Researcher: The target is BolA-like protein 1 from Perkinsus: MSRATYTAILRKVTDRLKPTLINIIDDSAKHASHAPMRGSDRLETHFRVEVVSDGFKGLNRVQRQKLMYSILSEEMDSNPGGTVHALSMSCKTPDEVNNSNH

The starting binder is a nanobody: QVQLVESGGGLVQAGGSLRLSCAASRRDGYINMMAWFRQAPGKEREFVAKIILVNDETTYGDSVKGRFTISRDNAEYLVYLQMDSLKPEDTAVYYCAATGRVVRDVSESWFDYWGQGTQVTVSS

Predicted complex (target, then binder):
Amino acid sequence: MSRATYTAILRKVTDRLKPTLINIIDDSAKHASHAPMRGSDRLETHFRVEVVSDGFKGLNRVQRQKLMYSILSEEMDSNPGGTVHALSMSCKTPDEVNNSNH
Amino acid sequence: QVQLVESGGGLVQAGGSLRLSCAASRRDGYINMMAWFRQAPGKEREFVAKIILVNDETTYGDSVKGRFTISRDNAEYLVYLQMDSLKPEDTAVYYCAATGRVVRDVSESWFDYWGQGTQVTVSS
């Protein structure tokens, strides 16, 4: 089973943001409503990504999303060869995670 | 679901070497980080070594640094622990652990999958 997009997300975000935590969930199987009857290839289209990084310090939510999309521009389906249709993100700093435990 | 199987434990004299192996079978999960922990009788489980599979970054516990080496097979979720210059204090059950997360912390709480353990006994 190909996981090329999953691996690219993991590598690119790890390299660029040096996160203290990254977790990636591939939800593509839940959204495979258009799976071709003759295809053996599974498209990687829907991801949820949790990232904790000091690289988000000083950025608001929109700026954090823009940074993530810039890192992953080649993987998005707006780019030729990209397959990601939906990318759901939780982008926090380590301080924000430590302060939110209640 | 991930299952982990350790092998390579045994009895060795102080100053000797052993190599542990951990094989992961992957069914529905991702594995991005693998680690070794150990537990001596009557003690809490202790971090030994971990490897981040995407970039081969390694981290070691202070008590094993310079003596133990974690490594992996490039084509498999197969991880090794080379243990050199063994001491009686290294006597423990050694556990392989794995997770789909990449986390800088070395706490055992981050690891979702655990093997049953392999006994290492170092005689003086």
């Amino acid at each position: 089973m190909s996981r090329a997009t999953y691996t690219a997300i993991l590598r690119k975000v790890t390299d660029r943001l040096k996160p203290t935590l990254i977790n990636i969930i591939d939800d593509s199987a839940k959204h495979a409503s258009h799976a071709p009857m003759r295809g053996s290839d599974r498209l990687e289209t829907h991801f949820r990504v949790e990232v904790v990084s000091d690289g988000f310090k000083g950025l608001n939510r929109v700026q954090r999303q823009k940074l993530m999309y810039s890192i992953l521009s080649e993987e998005m389906d707006s780019n030729p060869g990209g397959t990601v249709h939906a990318l759901s993100m939780s982008c926090k700093t380590p301080d924000e995670v430590n302060n939110s435990n209640h | 679901q991930v299952q982990l199987v350790e092998s390579g434990g045994g009895l060795v004299q102080a100053g000797g070497s052993l190599r542990l192996s951990c094989a992961a079978s992957r069914r529905d999960g991702y594995i991005n980080m693998m680690a070794w922990f150990r537990q001596a009788p009557g003690k809490e489980r202790e971090f030994v070594a971990k490897i981040i599979l995407v970039n081969d970054e390694t981290t070691y516990g202070d008590s094993v640094k310079g003596r133990f080496t974690i490594s992996r097979d490039n084509a498999e979720y197969l991880v090794y622990l080379q243990m050199d210059s063994l001491k009686p204090e290294d006597t423990a059950v050694y556990y392989c652990a794995a997770t789909g997360r990449v986390v800088r912390d070395v706490s055992e709480s981050w690891f979702d999958y655990w093997g049953q353990g392999t006994q290492v006994t170092v005689s003086s």

Where do they meet?

Modeller: Structures and outcomes alike come from computation, not experiment. Numbering is sequential along each chain, with no antibody scheme. The binder's CDR1 and CDR2 loops cover a target helix. Tyr30 rests against target Arg3, Tyr6 and Asp26, Asn32 hydrogen-bonds to target Tyr6 and touches Leu10, and Val54 meets target Leu10 and Arg11.

CDR3 follows a target strand. Binder Val102 and Arg104 pair backbone to backbone with target Ile22 and Thr20, respectively. Binder Arg101 lies against target Asn23, and binder Val103 and Trp110 against target Leu21.

Researcher: The first round changes binder Tyr30 to Arg and Arg104 to Asn. Is this predicted to be the better binder?

Modeller: No, it is predicted to be far worse, so the starting design remains the baseline. No reliable pose emerges to show new contacts. Replacing an aromatic ring with a positive charge beside target Arg3 could cause repulsion, but the two substitutions cannot be separated.

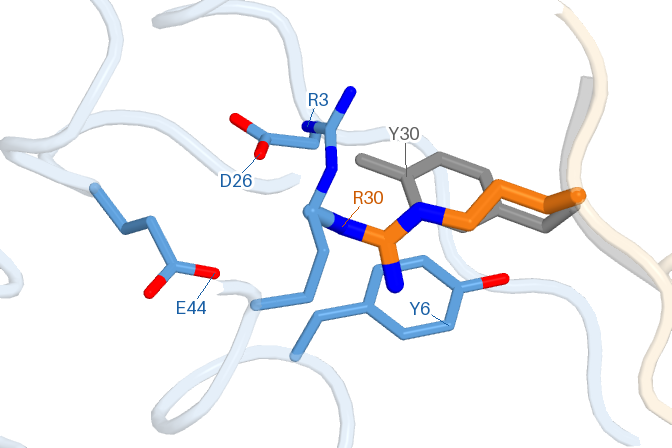
Tyr30 to Arg near target Arg3, Tyr6, Asp26 and Glu44, with the old side chain gray, the new one orange and target residues blue. The close-ups each come from a single predicted structure, whose polar contacts are dashed; the description keeps to bonds found in a majority of the models.

Researcher: Rate Tyr30 to Asn with Asn55 to Val: helps, hurts, or neutral?

Modeller: It hurts badly in the prediction, leaving the binder's placement uncertain. Asn55 in CDR2 only grazes target Thr14, so losing the broad ring of Tyr30 seems the likelier cause.

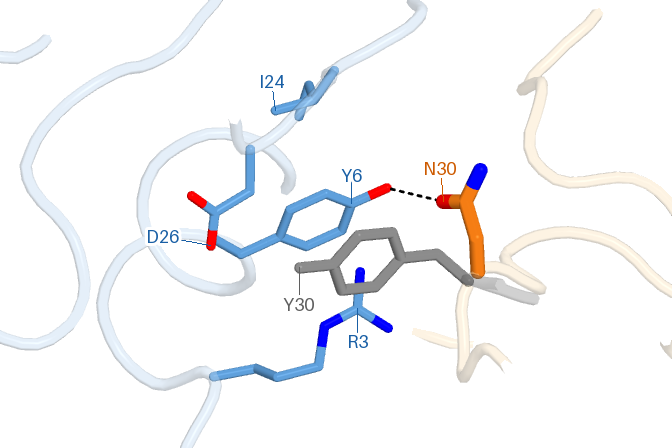
Tyr30 to Asn beside target Arg3, Tyr6, Ile24 and Asp26.

Researcher: True or false: with Ile52 to Val and Val54 to Ile, predicted binding is less tight than the baseline's.

Modeller: False; it is predicted to be tighter, and both CDR2 substitutions enter the baseline. Position 52 has no lasting target contact before or after. Ile54 keeps the packing on target Leu10 and Arg11 and adds a backbone hydrogen bond to Arg11, while binder Arg104 gains a hydrogen bond to the backbone of target Lys18. Isoleucine's extra carbon may fit the helix better, though neither substitution is tested alone.

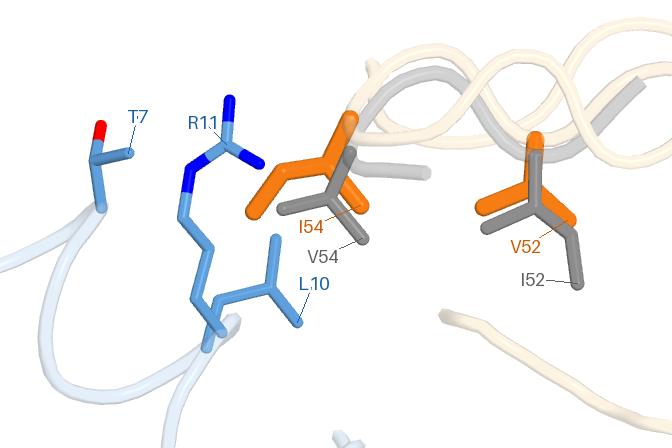
Val54 to Ile and Ile52 to Val, with target Thr7, Leu10 and Arg11.

Researcher: What's the verdict on Tyr30 to Phe with Arg101 to Lys?

Modeller: Unfavorable: much weaker predicted binding, with no dependable pose. In this baseline, Tyr30 hydrogen-bonds to target Arg3 and Asp26, and phenylalanine lacks its hydroxyl. Lysine keeps the charge of Arg101 but offers target Asn23 a different shape. Either change could matter.

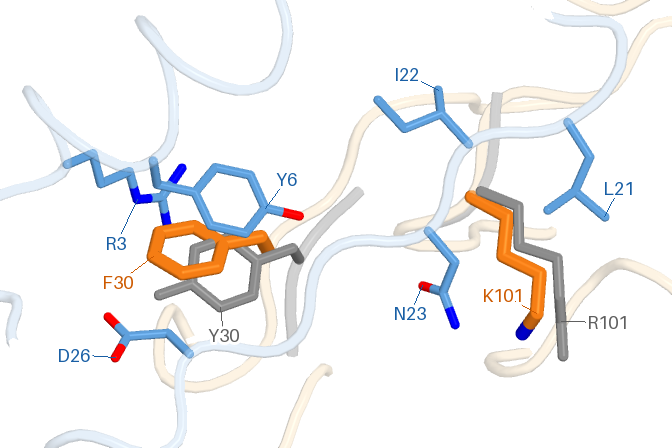
Tyr30 to Phe and Arg101 to Lys, with target Arg3, Tyr6, Asn23 and Asp26.

Researcher: Is the Val103 to Pro variant predicted to bind better?

Modeller: No, it is predicted to be far worse and finds no clear placement. Val103 touches target Leu21 and sits between the binder residues that pair with the target strand. Proline's ring restricts the backbone and probably distorts that pairing.

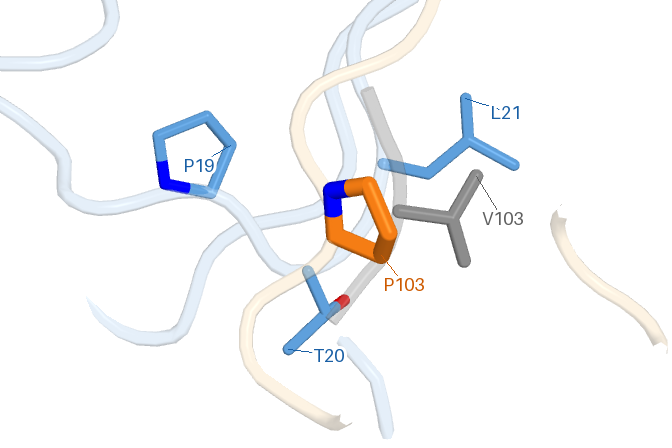
Val103 to Pro beside target Pro19, Thr20 and Leu21.

Researcher: Does Tyr30 to Thr with Ile54 to Thr help, hurt, or do neither?

Modeller: It hurts predicted binding severely, and the new contacts are unresolved. Small, polar threonine would plausibly cover less of target Tyr6 from position 30, and less of target Leu10 from position 54.

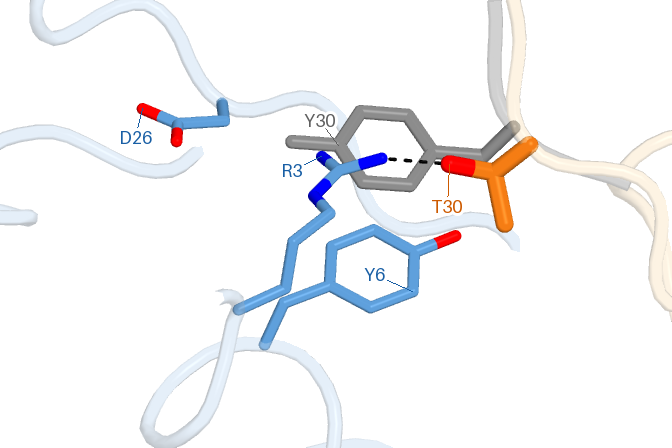
Tyr30 to Thr near target Arg3, Tyr6 and Asp26.

Researcher: True or false: Arg26 to Thr with Val102 to Asp loosens predicted binding.

Modeller: True, it is modelled as far looser, without a trustworthy pose. Binder Arg26 in CDR1 has no stable target contact, whereas Val102 both packs and pairs with target Ile22. Burying aspartate's charge against that hydrophobic side chain is the likelier problem.

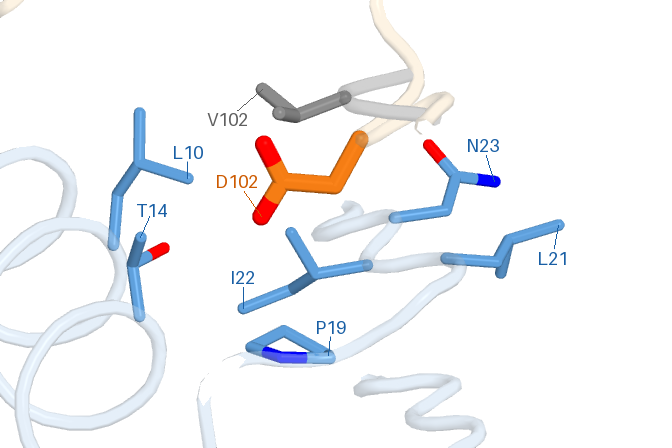
Val102 to Asp, laid onto the earlier design's pose, near target Leu10, Thr14, Leu21 and Ile22.

Researcher: What's the verdict on Tyr30 to Phe with Arg104 to Thr?

Modeller: Unfavorable: weaker predicted binding. Phe30 still lies against target Arg3 and Tyr6, but loses tyrosine's hydrogen bonds and its contact with target Asp26. Thr104 keeps the backbone pairing and packing with target Thr20, but drops the bond to target Lys18. This round alone cannot say which loss matters.

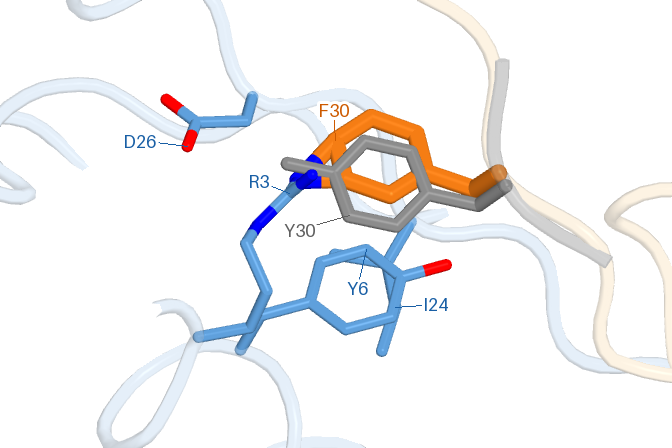
Tyr30 to Phe beside target Arg3, Tyr6, Ile24 and Asp26.

Researcher: Is Tyr30 to Arg with Arg104 to Lys predicted to make a better binder?

Modeller: No, the prediction is far worse, with no settled pose. Lysine preserves the charge beside target Thr20, but arginine at position 30 again brings a positive charge toward target Arg3. That may outweigh any attraction to target Asp26.

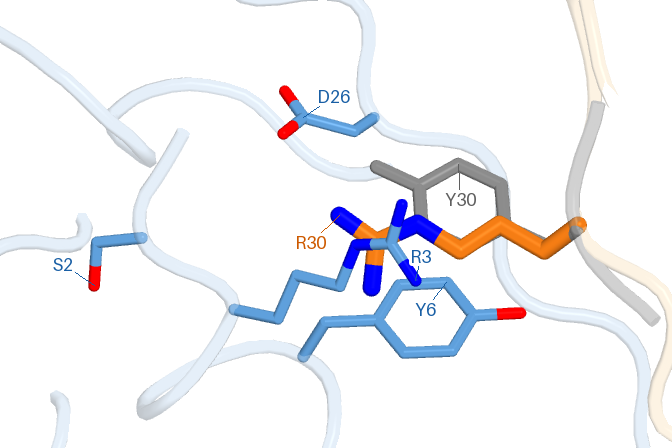
Tyr30 to Arg near target Ser2, Arg3, Tyr6 and Asp26.

Researcher: Rate Tyr30 to Leu with Arg104 to Leu.

Modeller: It hurts greatly in the prediction, and the binder cannot be placed reliably. Leucine's side chain cannot hydrogen-bond, so the links from position 30 to target Arg3 and Asp26, and from position 104 to target Lys18, are presumably lost.

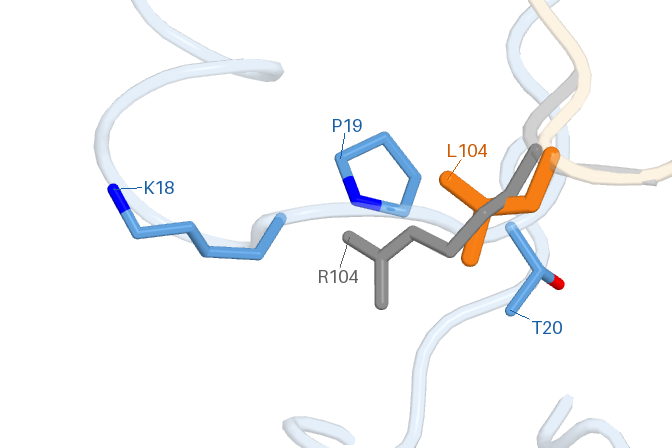
Arg104 to Leu beside target Lys18, Pro19 and Thr20.

Researcher: True or false: Ile54 to Met with Gly100 to Asn is expected to bind less tightly than the baseline.

Modeller: True, much less tightly by prediction, and its pose is uncertain. Flexible methionine may fit target Leu10 and Arg11 less snugly than branched isoleucine. Gly100 in CDR3 just brushes target Tyr6, Ile22 and Asn23, where asparagine might be crowded.

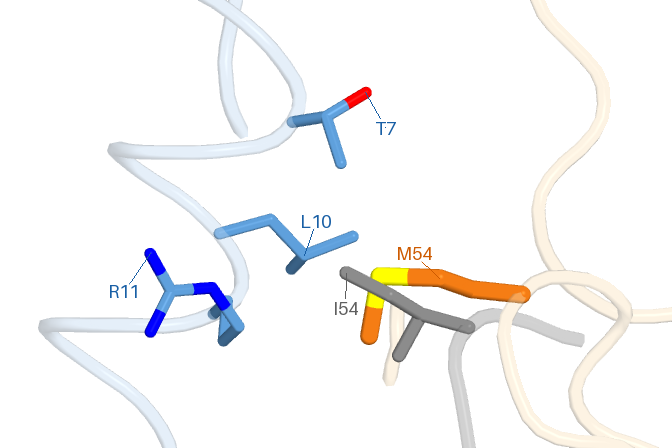
Ile54 to Met near target Thr7, Leu10 and Arg11.

Researcher: What's the verdict on Val102 to Leu?

Modeller: Unfavorable: far weaker predicted binding, with no convincing pose. Hydrophobicity alone is evidently not enough against target Ile22. Valine branches right next to the backbone, which favors a strand conformation, while leucine branches farther out and may not fit the space.

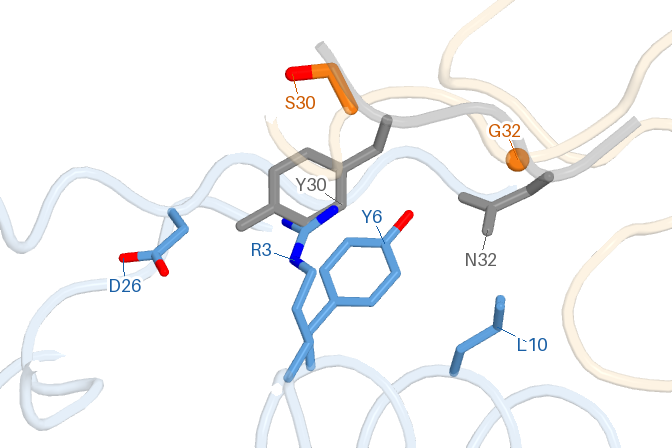
Val102 to Leu beside target Leu10, Thr14 and Ile22.

Researcher: Is Tyr30 to Ser with Asn32 to Gly predicted to bind better?

Modeller: No, it is predicted to be far worse, with unresolved contacts. Serine removes the ring lying against target Arg3, Tyr6 and Asp26, and glycine removes the side chain that meets target Tyr6 and Leu10. Together they probably strip away much of CDR1's contact surface.

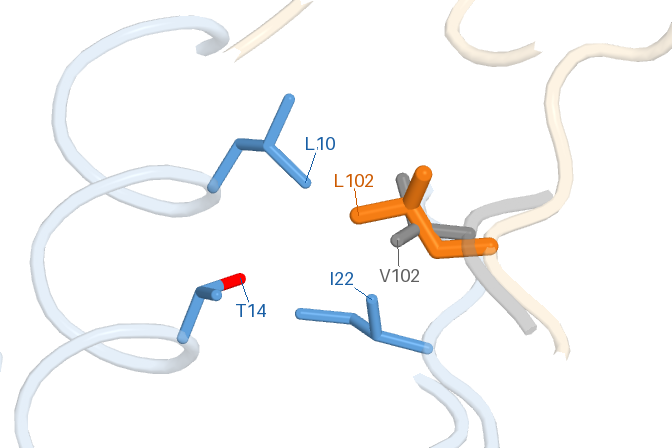
Tyr30 to Ser and Asn32 to Gly, with target Arg3, Tyr6, Leu10 and Asp26.

Researcher: Rate Tyr30 to Leu on its own.

Modeller: It hurts predicted binding. Leu30 still touches target Arg3 and Tyr6, but loses the hydrogen bonds and no longer reaches target Asp26. This isolates position 30, and suggests that a plain hydrophobic side chain replaces only part of what tyrosine provides.

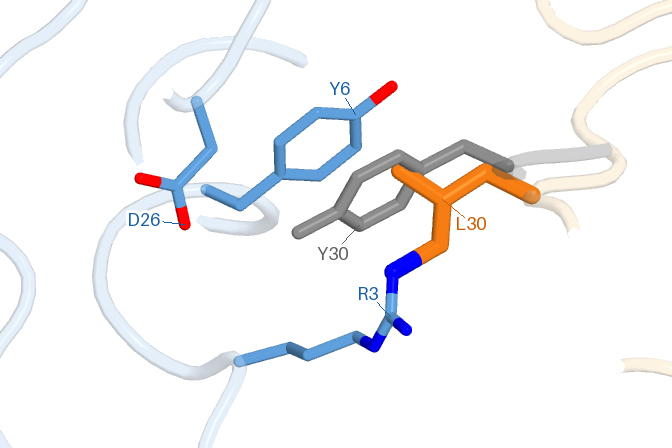
Tyr30 to Leu near target Arg3, Tyr6 and Asp26.

Researcher: True or false: Arg104 to Thr alone loosens predicted binding.

Modeller: False; binding is predicted to tighten, and Thr104 joins the baseline. It keeps the pairing and packing with target Thr20 while giving up the bond to target Lys18, and binder Arg26 now touches target Arg3. Threonine's preference for strands may explain the gain.

This also implicates Phe30 in the earlier round that combines it with Thr104. Contacts do not fully explain that difference, since Tyr30 here also just packs against target Arg3 and Tyr6.

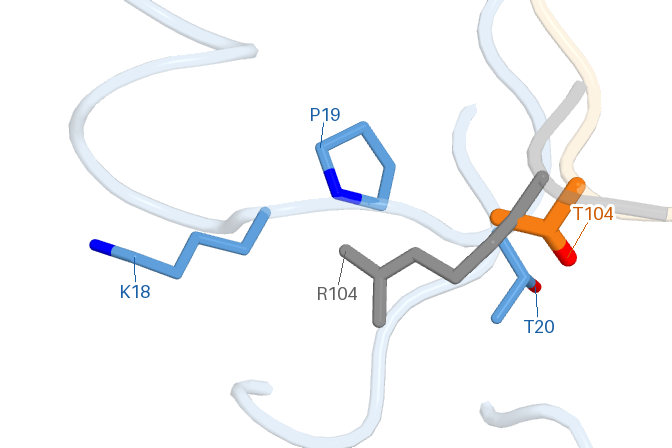
Arg104 to Thr beside target Lys18, Pro19 and Thr20.

Researcher: What's the verdict on Tyr30 to Asp with Val102 to Ile?

Modeller: Unfavorable: much weaker predicted binding. Asp30 forms a salt bridge with target Arg3 and a hydrogen bond to target Tyr6. Ile102 keeps its hold on target Ile22 and reaches Leu10, while binder Arg26 leaves the like-charged target Arg3. These plausible contacts do not explain the result, though the lost ring or the added bulk at position 102 might.

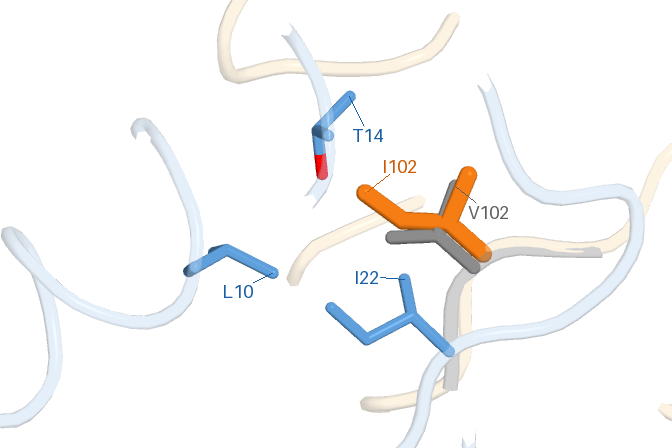
Val102 to Ile near target Leu10, Thr14 and Ile22.

Researcher: Is Gly29 to Val with Gly100 to Ala predicted to make a better binder?

Modeller: Yes, it is predicted to be better, and both enter the baseline. In CDR1, Val29 makes a backbone hydrogen bond to target Arg3, which glycine only skims. Ala100 stays in light contact with target Tyr6 and Asn23 and also brushes Ile22. Binder Arg26 moves off target Arg3, possibly easing repulsion. Replacing glycines may also stiffen the loops, but neither substitution can take sole credit.

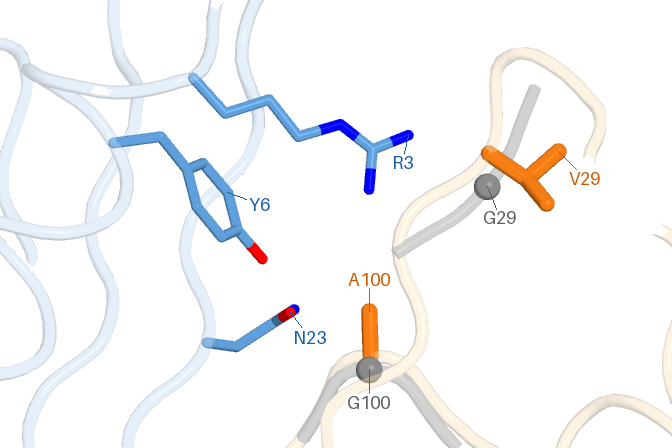
Gly100 to Ala and Gly29 to Val, with target Arg3, Tyr6 and Asn23.

Researcher: Rate Glu57 to Asp with Asp105 to Ser.

Modeller: Neutral: predicted binding is about the same, so the baseline stands. Neither position 57 in CDR2 nor position 105 in CDR3 holds a target contact before or after, which probably explains the indifference.

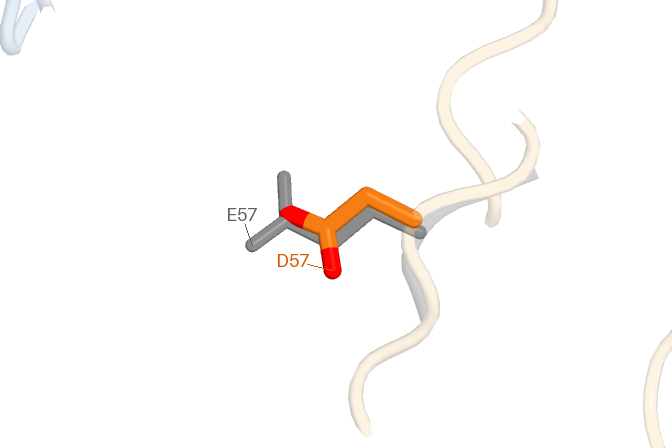
Glu57 to Asp, with no target residue close enough to be drawn.

Researcher: Which design is best overall?

Modeller: The one carrying Gly29 to Val, Ile52 to Val, Val54 to Ile, Gly100 to Ala and Arg104 to Thr. It is predicted to bind far better than the start, with a confidently modelled interface: QVQLVESGGGLVQAGGSLRLSCAASRRDVYINMMAWFRQAPGKEREFVAKIVLINDETTYGDSVKGRFTISRDNAEYLVYLQMDSLKPEDTAVYYCAATARVVTDVSESWFDYWGQGTQVTVSS

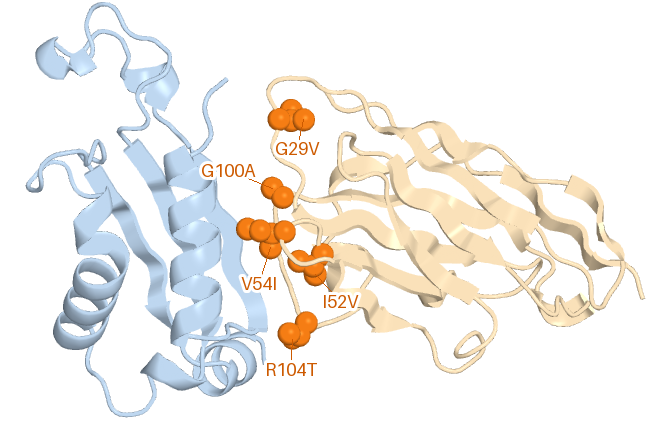
The whole final complex, with the target pale blue, the binder pale orange and side chains that differ from the start as orange spheres.

Researcher: What does this target want from a binder?

Modeller: The predictions favor tyrosine at binder position 30, which in the best design packs against target Met1, Arg3, Tyr6 and Asp26 and hydrogen-bonds to Asp26. Every variant replacing it fares worse, although most carry a second substitution. Nearby, binder Val29 and framework Tyr77 hydrogen-bond to target Arg3, and binder Asn32 to target Tyr6. Branched, hydrophobic isoleucine at position 54 appears to suit target Leu10 and Arg11.

Along the target strand, the predictions favor compact, strand-forming residues: binder Val102, Val103 and Thr104, supported by Arg101 and Trp110, with a small residue at position 100. They argue against proline at 103 and leucine at 102 and, less directly, against charge or other added bulk at 102. Preserving shape and backbone pairing appears to count for more than simply adding contacts.